# Substitutions in a minibinder against an ABM domain-containing protein

The target was an ABM domain-containing protein from the Terrabacteria group.

Target sequence: MSVVKINAIHVPEGKGPELEQASRPVPTRWTPGFEGFQLLRPVKGDDRYFVVTTWATEEDYRNWRDGKAGEHHGGDRRPVATGADLLEFETVEF

Starting binder sequence: SEEDEERDLYILLNVFLIFAEILNEAKFALENGTYDDPEAEGLDPEEFARFVKRKARRRMRRVYRRNMRKIKSPSVKYRLRLLYDVMIAIVN

Backbone model:
């Protein structure tokens, strides 16, 4: 069952183009279960950028989160991605 | 080489997602007044906010430096710098 994780971030005025340029084409084949990446620019209704990742299963996301993300820290406890700005979804199959 | 550039782009993707998680942790801490670090204890709200932001910036800098050393492609290095600058601006 496919899952979608969205990190919503407030980008300071004028910094959107820089974020978009940094995020241009990113390969997916090196991360087990990773299916895609999208950066959504706000237009109306919400003023945040959405960093959208799609994973084949929740377990694939958790394996990445607990493995690779944890390696960025030299001595502090690995942060747990929780809070109002992380949105989690399951895709509906028809 | 193509292999080196693909590896560099993979590194960039992981860093981007790690930065996003650091931001979310910082926002959660600021919204709830809680941070899992003994040095945060006893701080008034203004001191606490400065502490959380400083820790987020330090964590991002560490991730940035570690991964910049691994990247060989000049174009990918440029993109990582852009990403880092934006993420720091968001924290500030």
């Amino acid at each position: 069952m496919s899952v979608v994780k969205i990190n919503a971030i407030h980008v300071p005025e004028g910094k959107g183009p820089e974020l978009e340029q940094a995020s241009r084409p990113v390969p997916t084949r090196w991360t087990p279960g990773f299916e895609g990446f999208q950066l959504l620019r706000p237009v109306k209704g919400d003023d945040r950028y959405f960093v959208v990742t799609t994973w084949a299963t929740e377990e694939d996301y958790r394996n990445w989160r607990d493995g690779k993300a944890g390696e960025h820290h030299g001595g502090d406890r690995r942060p747990v991605a929780t809070g109002a700005d992380l949105l989690e979804f399951e895709t509906v199959e028809f | 080489s193509e292999e080196d550039e693909e590896r560099d782009l993979y590194i960039l993707l992981n860093v981007f997602l790690i930065f996003a998680e650091i931001l979310n942790e910082a926002k959660f801490a600021l919204e709830n007044g809680t941070y899992d670090d003994p040095e945060a204890e006893g701080l008034d709200p203004e001191e606490f906010a400065r502490f959380v932001k400083r820790k987020a910036r330090r964590r991002m800098r560490r991730v940035y430096r570690r991964n910049m050393r691994k990247i060989k492609s000049p174009s990918v290095k440029y993109r990582l710098r852009l990403l880092y600058d934006v993420m720091i601006a968001i924290v500030n």

All structures and binding outcomes below were computed, and none was measured experimentally.

## Helix 1 and the adjoining loop

The first mutant carried A20->L in binder helix 1, where alanine lay against target N7. The resulting binder was predicted to be tighter than the starting design and became the current lead. L20 kept N7 and also reached V51, suggesting that the larger hydrophobic side chain filled space over the target's strands. Nearby, binder L17 exchanged target T53 for W55, and binder E21 gained a hydrogen bond to target Y61.

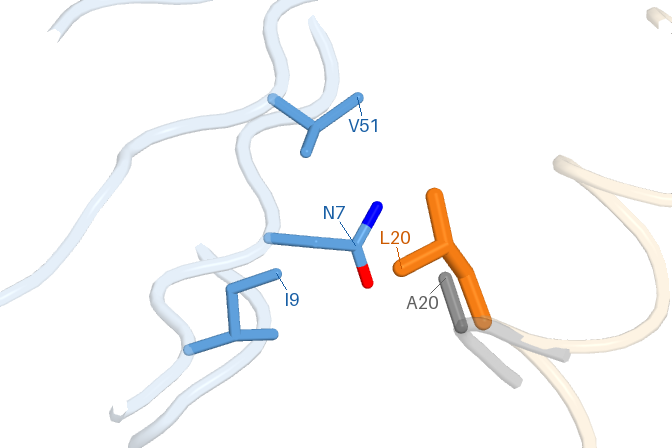
A20->L is shown with the old side chain in gray, the new one in orange, and target N7, I9 and V51 in blue. Throughout, dashed lines are the polar contacts of just the one model drawn; some don't hold up in repeat predictions, and the text doesn't count them.

D37->N removed a charge from a binder loop position with no stable target contact. According to the prediction, this mutant bound about as well as the current lead, which was retained. Asparagine found no steady partner either.

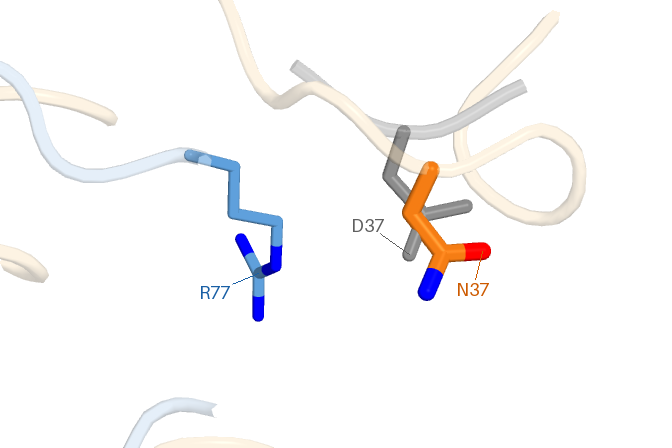
D37->N is shown with target R77.

N14->Q lengthened a helix 1 amide that hydrogen-bonded to target W64. Against the target, this form was predicted to outperform the current lead, and it was carried forward. Q14 kept the W64 bond and added one to target T31, so the extra methylene probably let it bridge a helix and a loop of the target.

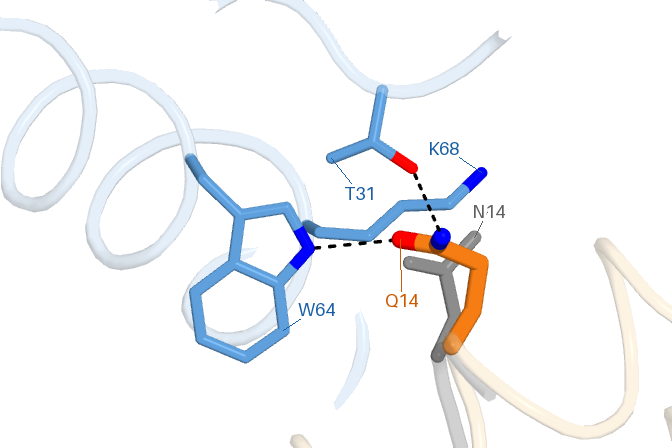
N14->Q is shown with target T31, W64 and K68.

L17->K placed a charge on helix 1 where leucine rested against target W55 and W64. With this substitution, predicted affinity slipped below that of the current lead, and leucine was kept. K17 still touched W64 and hydrogen-bonded to its backbone, but lost W55. The bonds from binder Q14 to target T31 and from binder E21 to target Y61 also disappeared. This aromatic site probably offered too little compensation for stripping water from a charged amine.

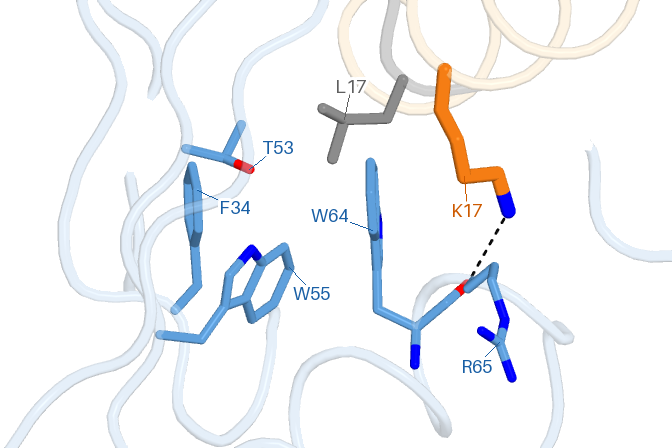
L17->K is shown with target F34, T53, W55, W64 and R65.

F28->E replaced a helix 1 ring that touched target A81. The substitution left predicted binding essentially as it was and was not adopted. E28 contacted target A81 and G83, suggesting that this loop of small residues did not require an aromatic partner.

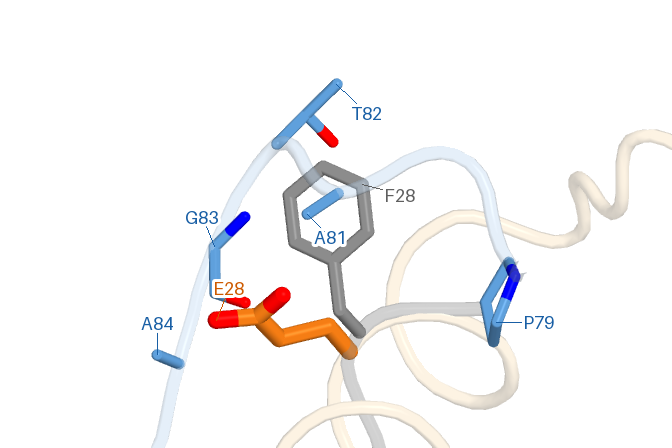
F28->E is shown with target A81, T82 and G83.

F16->Y added a hydroxyl to a helix 1 ring seated among target L19, S23, F37 and V51. Carrying it, the binder was predicted to bind better than the current lead and took its place. Y16 lost L19 but kept the other contacts and formed a hydrogen bond to S23. Tyrosine probably suited the site by pairing with the serine while its ring still covered the hydrophobic strand residues.

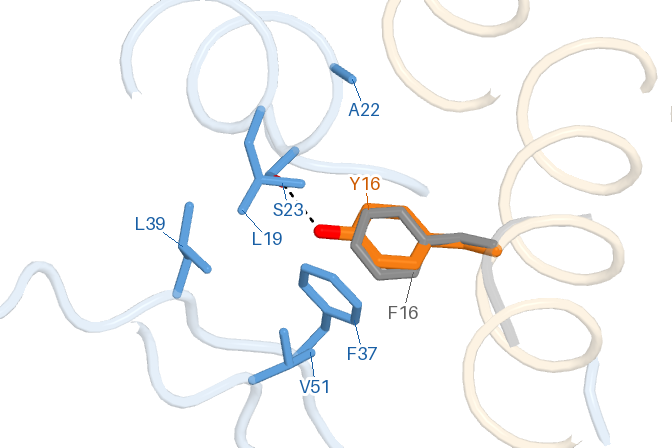
F16->Y is shown with target L19, S23, F37 and V51.

E21->I removed a helix 1 carboxylate that hydrogen-bonded to target Y61, on a side chain lying along target W64 and R65. The resulting binder was computed to be about as tight as the current lead, so glutamate stayed. I21 touched only W64. New contacts elsewhere, including a hydrogen bond from binder E25 to target H73, may have offset the losses.

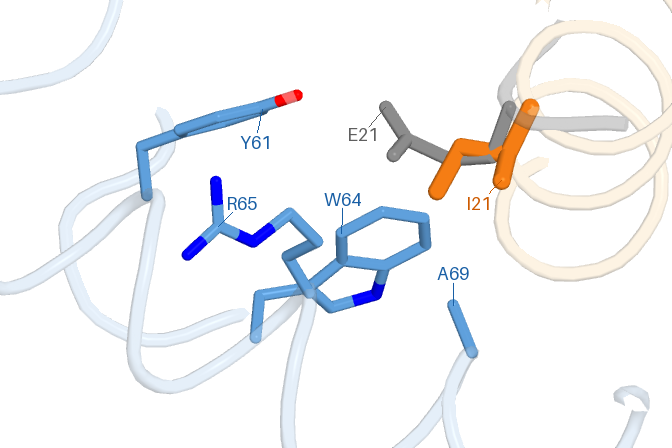
E21->I is shown with target Y61, W64 and R65.

D36->E extended a binder loop residue that only grazed target R77 and R78. The prediction placed this mutant level with the current lead, and it was set aside. E36 settled against R77 and binder E21 gained a salt bridge to R78, while binder F28 lost target A81. Contacts with these potentially mobile loop arginines may have been worth little.

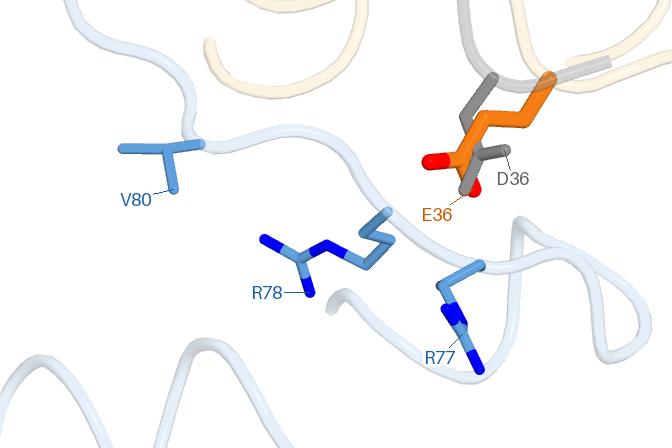
D36->E is shown with target R77, R78 and V80.

Y16->I put a branched aliphatic side chain in place of the binder tyrosine that bonded to target S23 and contacted F37 and V51. This form performed worse than the current lead in the prediction and was dropped. I16 retained only F37, probably because it lacked both the reach of the ring and a polar group for S23.

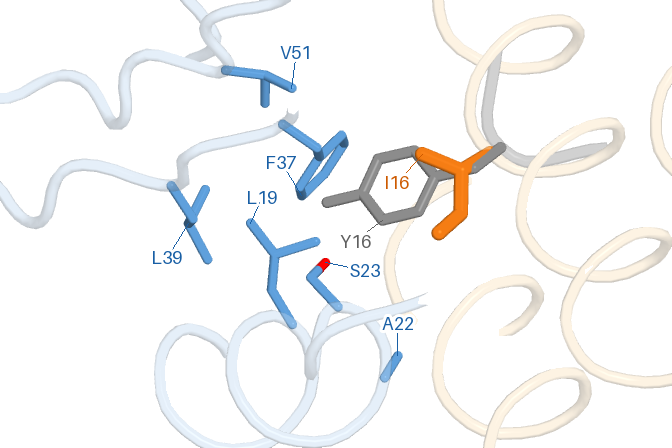
Y16->I is shown with target S23, F37 and V51.

## The polar flanks of helix 1

E6->L altered the start of helix 1, where glutamate formed a salt bridge with target R29 and leaned on W30. Predicted affinity was preserved, and the current lead was unchanged. L6 kept W30 without the salt bridge, suggesting that the ion pair contributed little net binding.

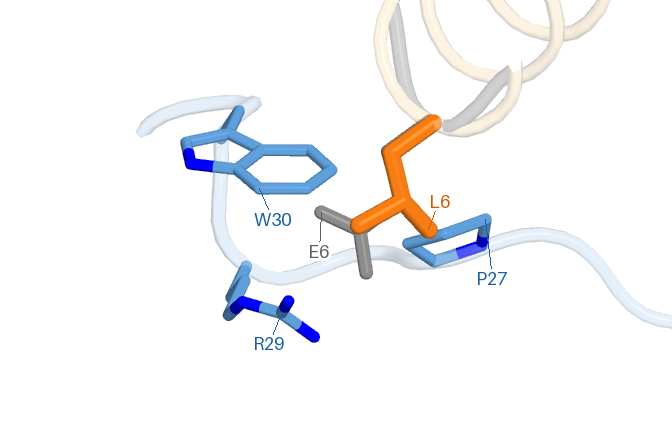
E6->L is shown with target P27, R29 and W30.

E6->Y introduced an aromatic ring at the same binder position beside target R29 and W30. It left modelled binding comparable to that of the current lead and was not kept. Y6 lay against both residues, apparently replacing the ion pair with packing of similar value.

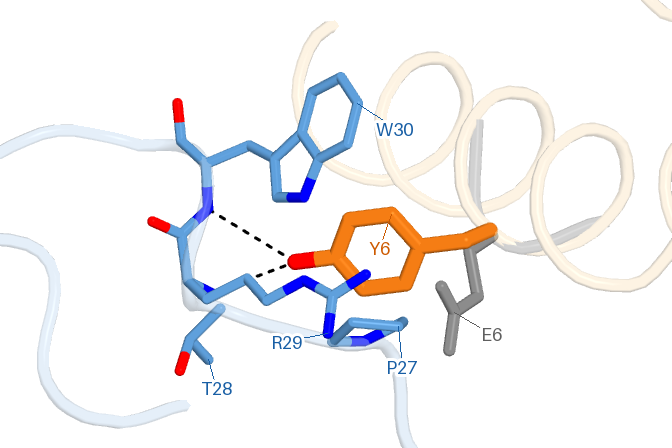
E6->Y is shown with target P27, T28, R29 and W30.

K27->E reversed the charge of a helix 1 residue that formed a salt bridge with target D85. Carrying it, the binder was expected to bind like the current lead, which stayed in place. E27 still touched D85, now with like charges close together. Solvent may have screened the repulsion, or a new contact between binder N24 and target L86 may have compensated.

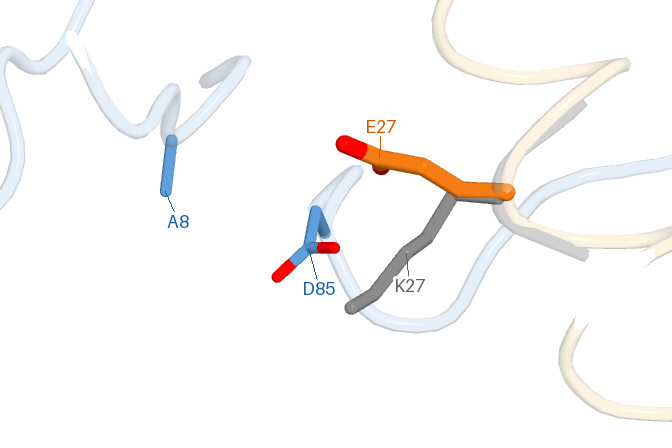
K27->E is shown with target A8 and D85.

E6->M exchanged the binder's partner for target R29 and W30 for a flexible, nonpolar residue. The mutant was predicted to be about as tight a binder as the current lead and was not adopted. M6 lost the salt bridge, kept W30 and reached target P27, which appeared to be another even trade.

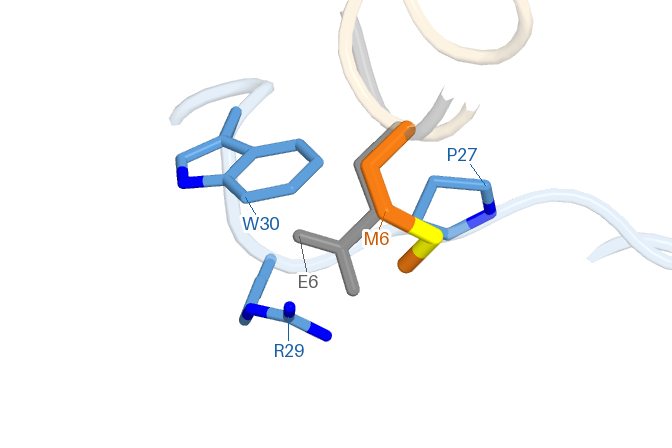
E6->M is shown with target P27, R29 and W30.

N24->Q lengthened the helix 1 amide that hydrogen-bonded to target N7. According to the prediction, the mutant bound much like the current lead, and asparagine was retained. Q24 preserved that bond, added one to the backbone of target D85, and fitted against target N7, D85 and L86. The contacts did not explain why this brought no gain.

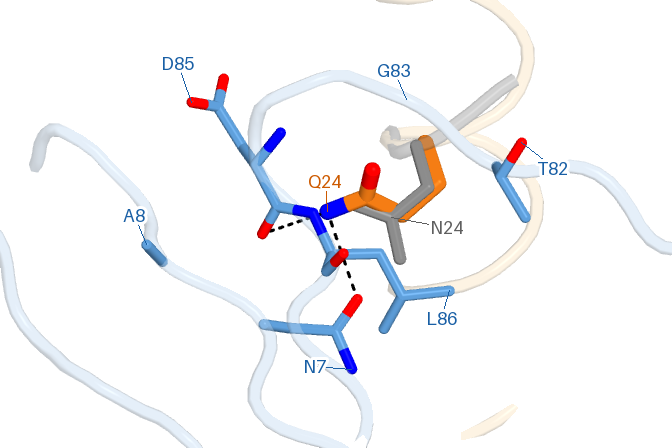
N24->Q is shown with target N7, D85 and L86.

E6->K reversed the binder charge that had paired with target R29 beside W30. This form performed on a par with the current lead in the prediction and was set aside. K6 kept W30 despite lying near the like charge of R29. Every residue tried here touched W30, suggesting that this contact mattered more than charge.

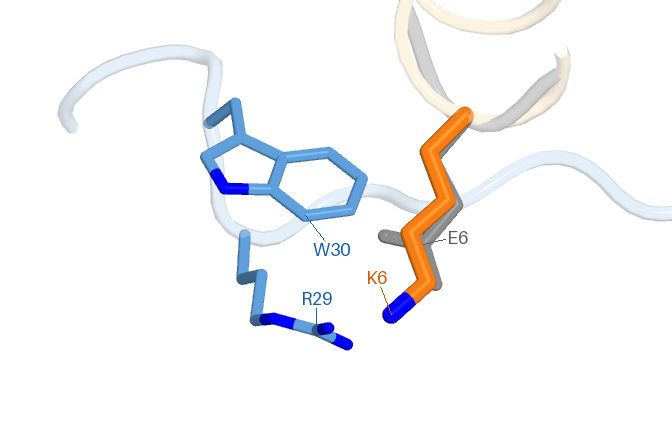
E6->K is shown with target R29 and W30.

## The centre of the interface and its periphery

Y16->L substituted leucine for the binder ring that engaged target S23, F37 and V51. With this change, computed affinity fell below that of the current lead, so tyrosine remained. Like isoleucine, L16 touched only F37, and binder I90 again lost target I9. The agreement between the isomers pointed to loss of the ring and its hydroxyl, rather than to side-chain branching, as the likely cause.

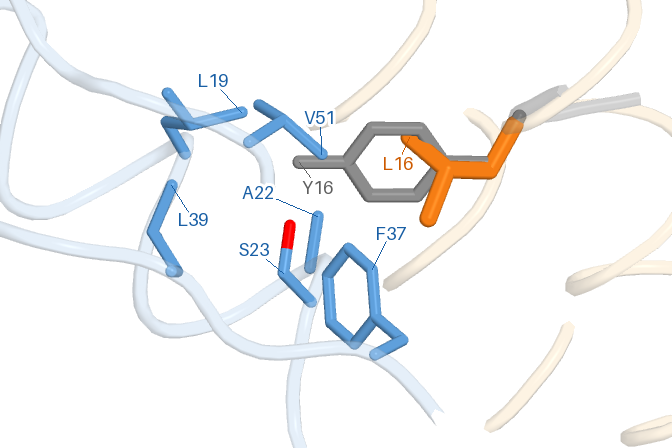
Y16->L is shown with target S23, F37 and V51.

R62->I replaced a helix 2 arginine that hydrogen-bonded to the backbone of target H73 and touched G74. The substitution left predicted binding at the level of the current lead and was not carried forward. I62 made no lasting target contact, implying that the arginine's interactions were dispensable.

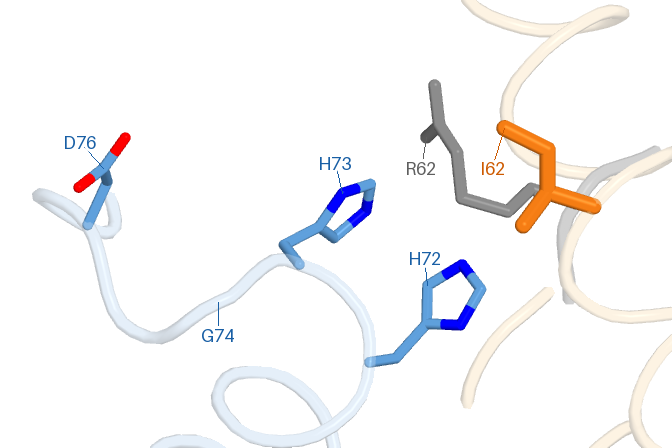
R62->I is shown with target H72, H73 and G74.

Y35->F removed the hydroxyl from a binder loop residue that had no consistent contact with the target. Carrying it, the binder was predicted to bind like the current lead, which was kept. F35 was similarly unengaged, which probably explained the lack of effect.

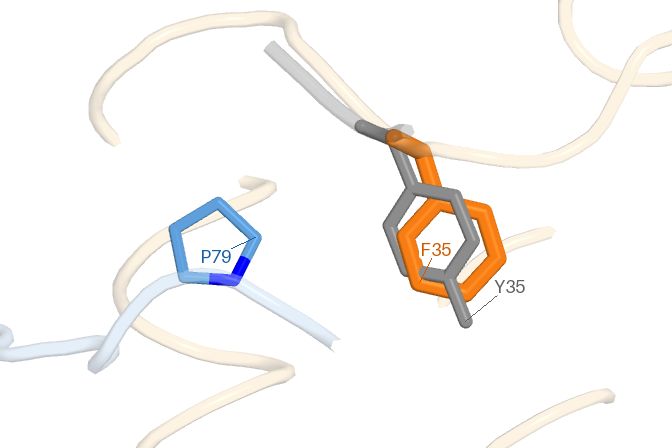
Y35->F is shown with target P79.

## The interface as a whole

The best design combined A20->L, N14->Q and F16->Y, and was predicted to bind far better than the starting design, with a confidently modelled interface.

Final binder sequence: SEEDEERDLYILLQVYLIFLEILNEAKFALENGTYDDPEAEGLDPEEFARFVKRKARRRMRRVYRRNMRKIKSPSVKYRLRLLYDVMIAIVN

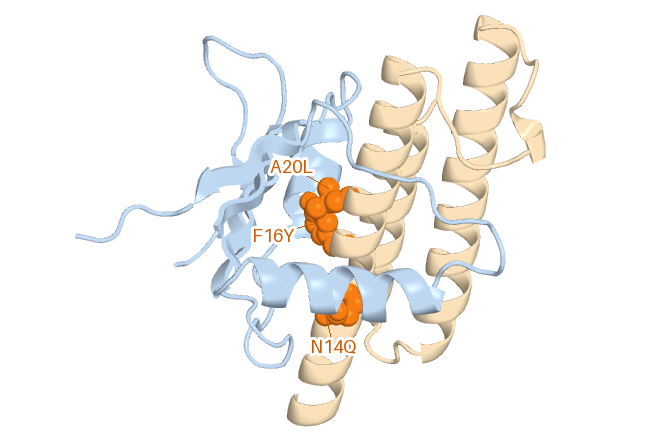
The final complex is shown with the target in pale blue, the binder in pale orange and the substituted side chains as orange spheres.

The predictions favored close complementarity along the middle of binder helix 1. Position 14 preferred an amide long enough to bridge target T31 and W64, and position 16 a ring that covered target F37 and V51 while offering a hydroxyl to S23. Leucine suited position 17, against target W55 and W64, and position 20, against target N7 and V51. Helix 3 added contacts through binder R79, L82, V86 and I90, although their preferences were not tested.

The predictions argued against lysine at binder position 17 and against leucine or isoleucine at position 16. Positions 6, 21, 24, 27, 28, 35, 36, 37 and 62 tolerated the substitutions tried without clear benefit. Overall, they favored filling the central hydrophobic surface and satisfying the polar groups beside it over adjusting charges at the periphery.